# Design review of a minibinder against glutathione-specific gamma-glutamylcyclotransferase

The target is glutathione-specific gamma-glutamylcyclotransferase from Paracoccaceae.

Target sequence: MKSSTEPRGGVDCTWVFAYGSLIWDPGFDPQEQVVARLDGWYRRFCLRSLRYRGTFDEPGLVLALDAGEGSYCEGVALAIPRAAEEPVMASIRARELFNPAYREIRAPLQLQDGRVVQAFTYVVNRDHAQYGDFTPAQQAEMIATAAGERGPNVDYLFNTAEHLSKHGIADPMLDRLSAEVRTLQRELT

Starting binder: MSAAERIAAKFKIAEQLMKEYMEMFEAVMEKLESGAGDEDKLLEELEEIIDELRFFYEELQELRRRQ

Predicted starting complex, target first:
Amino acid sequence: MKSSTEPRGGVDCTWVFAYGSLIWDPGFDPQEQVVARLDGWYRRFCLRSLRYRGTFDEPGLVLALDAGEGSYCEGVALAIPRAAEEPVMASIRARELFNPAYREIRAPLQLQDGRVVQAFTYVVNRDHAQYGDFTPAQQAEMIATAAGERGPNVDYLFNTAEHLSKHGIADPMLDRLSAEVRTLQRELT
Amino acid sequence: MSAAERIAAKFKIAEQLMKEYMEMFEAVMEKLESGAGDEDKLLEELEEIIDELRFFYEELQELRRRQ
Repeated sequence: MKSSTEPRGGVDCTWVFAYGSLIWDPGFDPQEQVVARLDGWYRRFCLRSLRYRGTFDEPGLVLALDAGEGSYCEGVALAIPRAAEEPVMASIRARELFNPAYREIRAPLQLQDGRVVQAFTYVVNRDHAQYGDFTPAQQAEMIATAAGERGPNVDYLFNTAEHLSKHGIADPMLDRLSAEVRTLQRELT
Repeated sequence: MSAAERIAAKFKIAEQLMKEYMEMFEAVMEKLESGAGDEDKLLEELEEIIDELRFFYEELQELRRRQ
């Protein structure tokens, strides 16, 4: 027998979980921006950059979310204004899925204010040819030397780490990788 | 890895990416044909896909010259 007072599928905001450039360059004015945690995924330099942060001959690396039991990622939950929901989501999808190495998922986020929301985010497709399981030493070597049409791969790493820190998001892996890359840069000179 | 093996691996990657961008091109064309979505933005997406296809085509041509 069915409850006659259950909530209807009420008016929900659409949420997107940002873990990289969507944090500082979302391409729209979010209704809310809240630091959030996504369980089961972590930020990783696991995608070859063949054009923009490296070349086809000397690839660089860019970030994606990779799956990891017990792992988590801190990022920002972006609330999309209802009036702009359809065009904003279309724009995010066009941007984030243009590289076929990414796929869209929907997952719960723990917001720092105590809310739990369902959000879209963009994770790695491990079967893609751009995917690689690189050690920290391999990551540092590739990032330290690669450059592409959008500039040196080191700038991608350092800029990403700086923006995360500015938004209050600590990432010890990026800090360690940044330090190793700076050491390699000095040794190459 | 030998130079020949490196070239062969790069051919495979470029071909796979070109195939994926061709599929994306067709998907956007279907939206345009059906009238779905924002036509100006869909045309911008096509331009970006064509640019990626050109990039990987040029990479394949360069790899062929090295064989």

All structures and effects described here come from computational prediction, so real binding may differ.

Trial 1. The starting binder, the first reference, receives Ala14→Ile and Phe55→Tyr. Ala14 rests on target Phe56, and Phe55 on target Arg51. Under these mutations, predicted affinity hardly moves, and neither is kept. Ile14 holds the same contact, while Tyr55 adds a hydrogen bond to the target's Leu50 backbone and reaches its Phe56. Binder Lys10 leaves that ring, perhaps offsetting the additions.

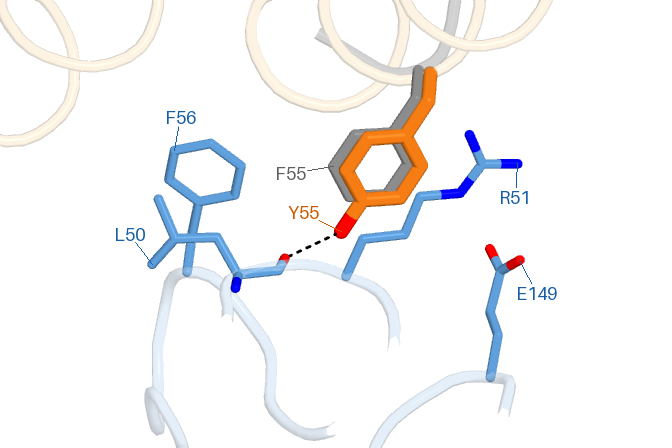
Phe55→Tyr, with the old side chain gray, the new one orange, and target Leu50, Arg51, Phe56 and Glu149 blue. Only one of the repeated predictions is pictured each time, with dashes for its possible hydrogen bonds; the text counts only contacts that most of the models share.

Trial 2. The mutations are Glu20→Asp, Tyr21→Val and Glu48→Trp. Glu20 touches target Pro100 and hydrogen-bonds to His128. Tyr21 lies against target Phe98 and Pro100 and bonds to the former's backbone, and Glu48 also meets Phe98. With these in place, predicted binding is far weaker than for the reference, which stays. No reliable bound structure emerges, but valine plausibly cannot replace tyrosine's ring and hydroxyl.

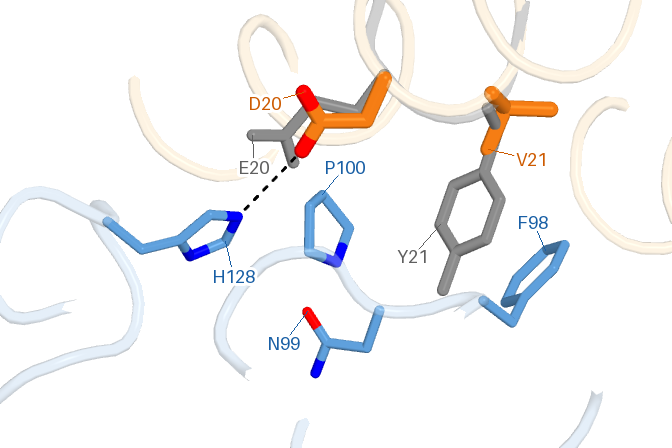
Glu20→Asp and Tyr21→Val beside target Phe98, Asn99, Pro100 and His128.

Trial 3. Lys10→Leu, Glu59→Asp and Arg66→Leu come together. Lys10 and Arg66 form salt bridges with target Asp57, and Lys10 and Glu59 touch target Phe56. This variant is predicted to be strongly affinity-lowering and is dropped. Its placement on the target is uncertain; removing both positive partners of Asp57 may be responsible.

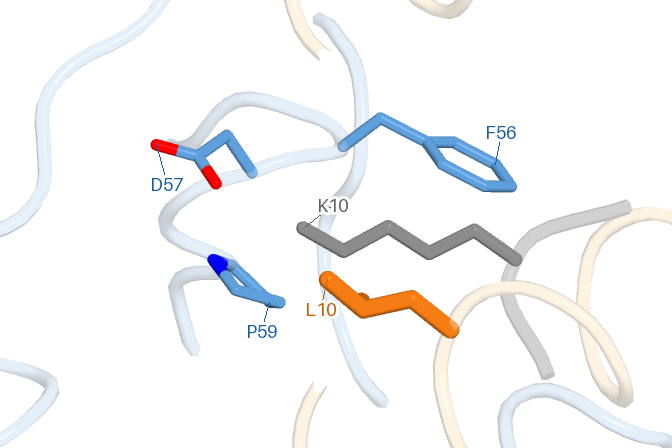
Lys10→Leu beside target Phe56, Asp57 and Pro59.

Trial 4. The binder takes Ile13→Leu, Ile49→Val and Glu52→Leu. Ile13 contacts target Ala129, and Ile49 grazes target Phe98. Glu52 pairs with the target's Arg51, hydrogen-bonds to its Tyr52 and touches its Phe98. Computed affinity following these mutations turns out lower, so the reference stands. Leu13 adds target Phe56, and Val49 and Leu52 rest on Phe98. The likely costs are position 52's polar bonds and binder Tyr21's lost hold on target Phe98 and Pro100.

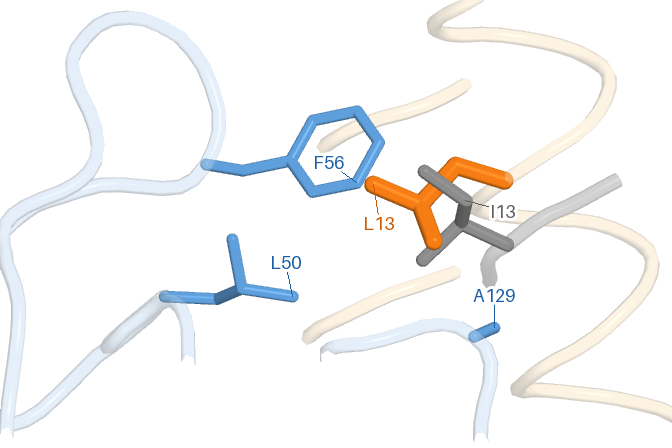
Ile13→Leu beside target Leu50, Phe56 and Ala129.

Trial 5. Gln16→Val changes a residue that skims target Ala129, and Glu52→Gln neutralizes a partner of target Arg51. Under this pair, expected affinity stays about level, and neither is retained. Val16 settles against Ala129, while Gln52 hydrogen-bonds to target Arg51 and Tyr52, suggesting that an amide can stand in for the charge.

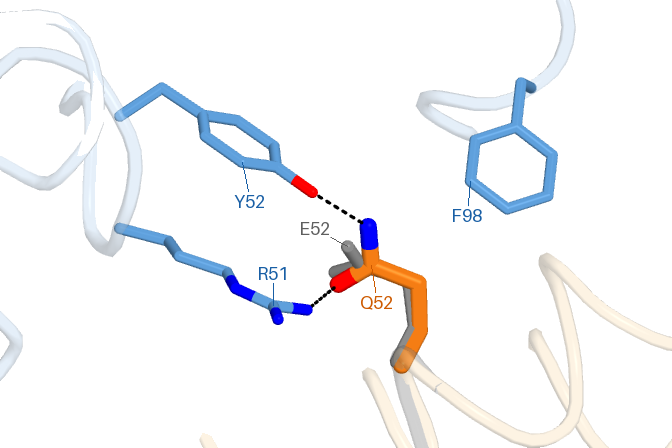
Glu52→Gln beside target Arg51, Tyr52 and Phe98.

Trial 6. The mutations are Ile13→Leu, Glu20→Asp and Phe56→Tyr. Ile13 meets target Ala129, Glu20 meets target Pro100 and His128, and binder Phe56 lies against target Leu50 and Phe56. With these in place, modelled binding is stronger than for the reference, which this design replaces. Leu13 extends to target Leu50 and Phe56, Asp20 preserves its predecessor's contacts, and Tyr56 keeps only target Phe56. Binder Met24 also reaches Pro100. Broader nonpolar coverage may help, though no mutation can be credited alone.

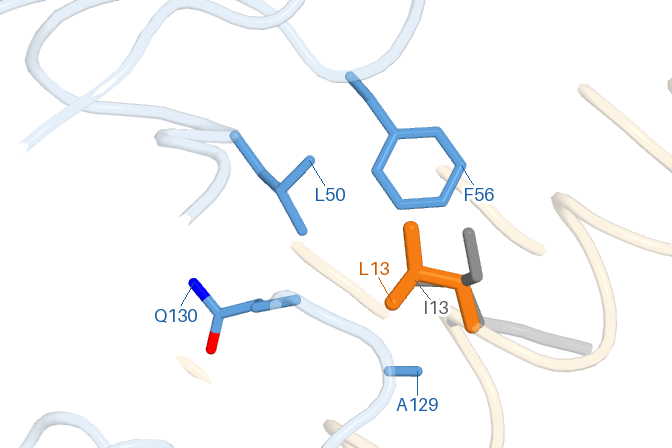
Ile13→Leu beside target Leu50, Phe56, Ala129 and Gln130.

Trial 7. Ile49→Asn alters a marginal neighbor of target Phe98, and Glu52→Asp shortens the residue engaging target Arg51, Tyr52 and Phe98. The variant is predicted to be sharply affinity-lowering and is discarded. Asn49 remains marginal; Asp52 keeps the salt bridge but loses Tyr52, and binder Leu17 leaves target Pro100. Shorter reach may matter, as may the modest helix-forming tendency of both new residues.

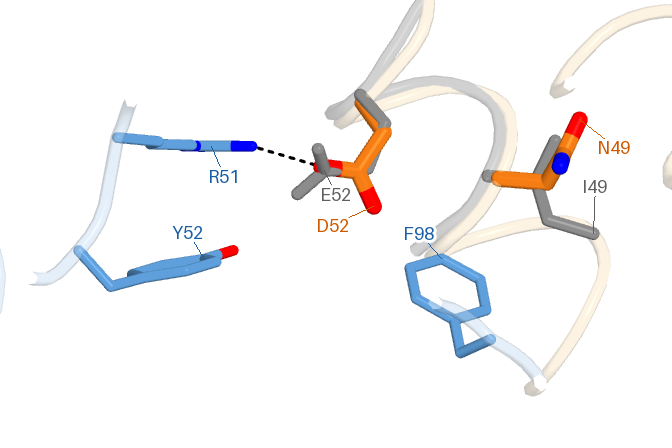
Glu52→Asp and Ile49→Asn beside target Arg51, Tyr52 and Phe98.

Trial 8. Leu17→Tyr, Glu45→Asp and Glu52→Ala are combined. Leu17 touches target Pro100 and His128, Glu45 brushes target Ala94, and Glu52 bonds to target Arg51 and Tyr52. Predicted affinity following these mutations turns out much lower, leaving the reference unchanged. Tyr17 gains a hydrogen bond to target Gln130 and Asp45 stays peripheral. Ala52 loses its polar bonds and binder Met24 leaves target Phe98, which probably outweighs that gain.

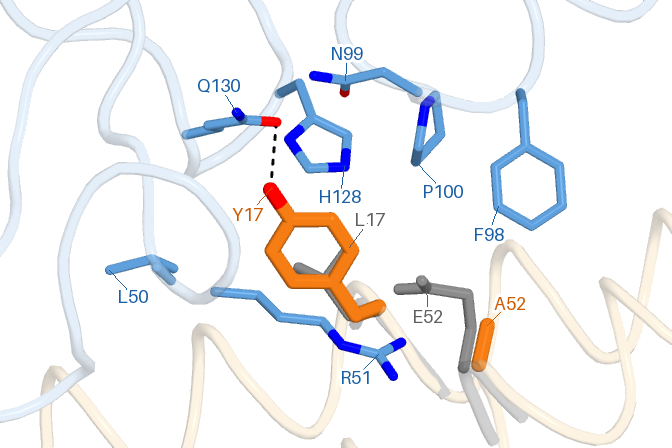
Leu17→Tyr and Glu52→Ala with target residues including Arg51, Phe98, Pro100, His128 and Gln130.

Trial 9. Glu52→Tyr and Phe55→Glu replace a salt bridge and a packing contact with target Arg51. With both in place, expected binding is far weaker than for the reference, and both are dropped. Binder Tyr52 lies against target Arg51 and Phe98 without polar bonds, Glu55 takes over the salt bridge, and binder Arg66 loses target Asp57. Relocating the acid apparently cannot reproduce the original arrangement.

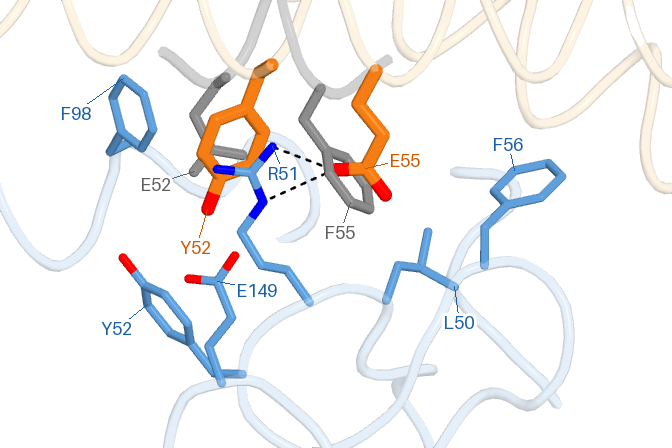
Glu52→Tyr and Phe55→Glu with target residues including Arg51, Tyr52, Phe56 and Phe98.

Trial 10. Asp51→Trp replaces another salt-bridge partner of target Arg51, and Leu63→Tyr a residue just grazing target Phe56. The variant is computed to be strongly affinity-lowering and is set aside. Trp51 bonds to Arg51 through its own backbone, while Tyr63 touches target Phe56 and hydrogen-bonds to Asp57. These seemingly fail to repay the lost charge pair and binder Leu17's departure from target Pro100.

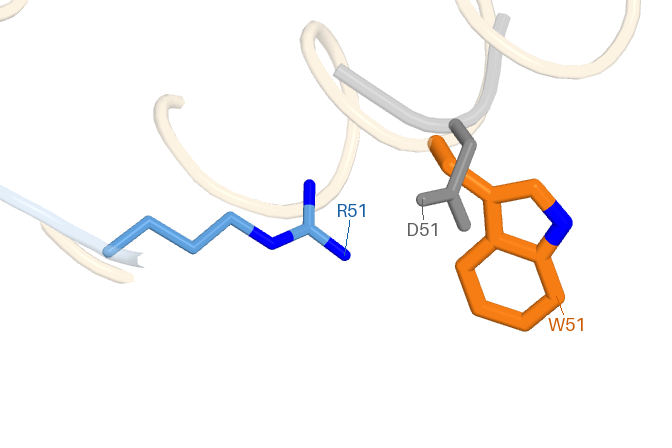
Asp51→Trp beside target Arg51.

Trial 11. The binder takes Lys10→Val, Leu13→Ile and Leu17→His. On the target, the first old residue contacts Phe56 and Asp57, the second Leu50, Phe56 and Ala129, and the third Pro100 and His128. Under these mutations, predicted affinity barely shifts, and the reference holds. Val10 covers target Leu50 and Phe56, Ile13 trades Phe56 for target Arg48 and Gln130, and His17 hydrogen-bonds to Gln130. Those gains may balance the contacts lost with Asp57 and Pro100.

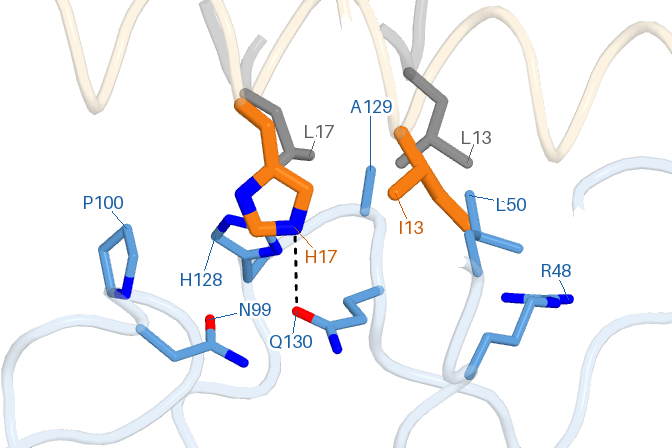
Leu13→Ile and Leu17→His with target residues including Arg48, Leu50, His128, Ala129 and Gln130.

Trial 12. Lys10→Met accompanies Glu45→Tyr. Lys10 touches target Phe56 and pairs with Asp57, while Glu45 scarcely reaches target Ala94. Modelled affinity following this pair turns out higher, making this the new reference. Met10 keeps Phe56 without the salt bridge. Tyr45 lies against target Ala94 and Phe98 and hydrogen-bonds to the Ala94 backbone. This added anchor is a plausible cause, although neither mutation is tested alone.

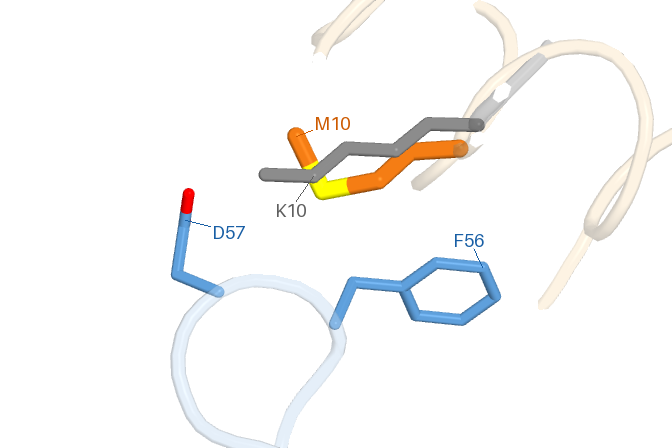
Lys10→Met beside target Phe56 and Asp57.

Trial 13. The mutations are Leu17→Met, Glu48→Met and Glu52→Gln. Leu17 now touches target His128, Glu48 touches target Phe98, and Glu52 engages target Arg51, Tyr52 and Phe98. With these in place, predicted binding is about the same as for the reference, which is retained. Met17 shifts to target Pro100 and Gln130, and Met48 keeps Phe98. Gln52 bonds to Arg51 but not Tyr52, so the latter bond may be dispensable.

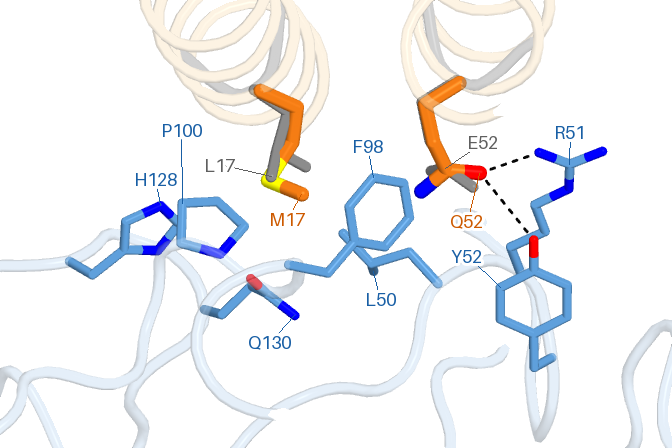
Glu52→Gln and Leu17→Met with target residues including Arg51, Tyr52, Phe98, Pro100 and Gln130.

Trial 14. Gln16→Thr, Leu32→Tyr and Glu59→Ser are combined. Gln16 skims target His128 and Ala129, Leu32 has no lasting contact, and Glu59 rests on target Phe56. The variant is predicted to be affinity-lowering and is not kept. Thr16 meets Ala129, Ser59 keeps Phe56, and Tyr32 stays unengaged. The contacts do not explain the decline.

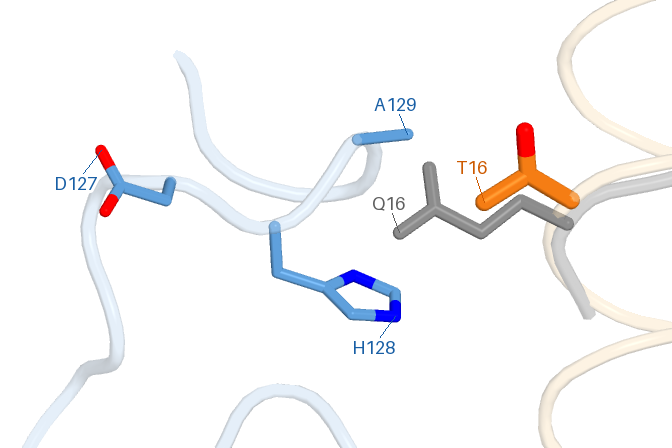
Gln16→Thr beside target Asp127, His128 and Ala129.

Trial 15. Asp20→Tyr accompanies Phe55→Asp. Asp20 touches target Pro100 and hydrogen-bonds to His128, while Phe55 lies against target Arg51. Under this pair, computed affinity moves steeply downward, and the reference remains. No dependable complex is predicted. Crowding at position 20 or losing the ring at position 55 could be the cause.

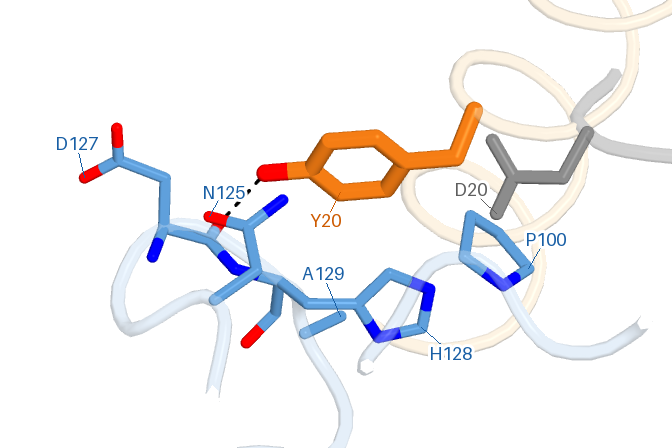
Asp20→Tyr beside target Pro100, Asn125, Asp127, His128 and Ala129.

Trial 16. The binder takes Glu48→Asp, Ile49→His and Arg66→Ala. Glu48 contacts target Phe98, Ile49 grazes it, and Arg66 pairs with target Asp57. With these in place, expected binding is far weaker than for the reference, and none is kept. Asp48 and His49 both touch Phe98, but Ala66 disengages and binder Glu52 stops packing against target Tyr52. With binder Lys10 already replaced, losing Asp57's remaining salt bridge is a likely contributor.

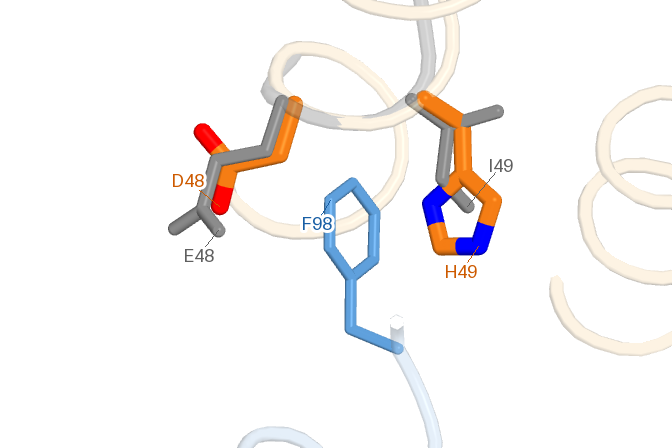
Glu48→Asp and Ile49→His beside target Phe98.

The best design comes from trial 12 and is predicted to bind better than the start. It carries Lys10→Met, Ile13→Leu, Glu20→Asp, Glu45→Tyr and Phe56→Tyr.

Final binder: MSAAERIAAMFKLAEQLMKDYMEMFEAVMEKLESGAGDEDKLLEYLEEIIDELRFYYEELQELRRRQ

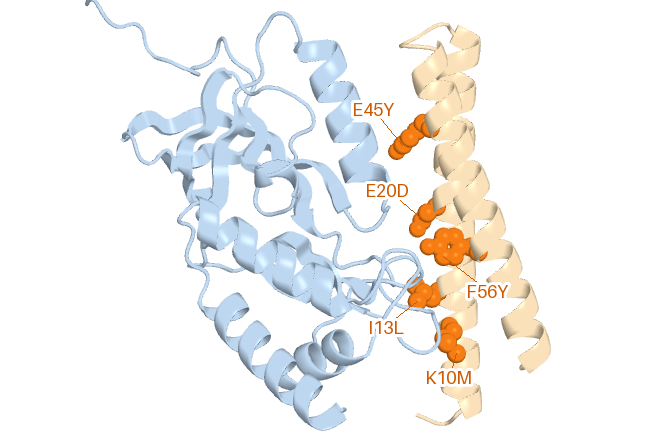
The final complex, with the target pale blue, the binder pale orange and side chains that differ from the start as orange spheres.

The predictions favor two helices covering two nonpolar patches, mostly on target loops. Binder Met10, Leu13 and Tyr56 cover the target's Leu50 and Phe56 patch. Binder Tyr21, Met24 and Tyr45 surround target Phe98, with both tyrosines also hydrogen-bonding to the target backbone. Around target Arg51, the favored binder has an acid at position 51, Glu or the similarly sized Gln at 52, and an aromatic ring at 55. An acid at binder position 20 suits target His128, and binder Arg66 suits target Asp57.

Because every trial combines mutations, the warnings are inferences. The predictions disfavor short or hydrophobic residues at binder position 52, acids at 55, bulky rings at 20 or 51, shrinking Tyr21, and leaving target Asp57 without a positive partner.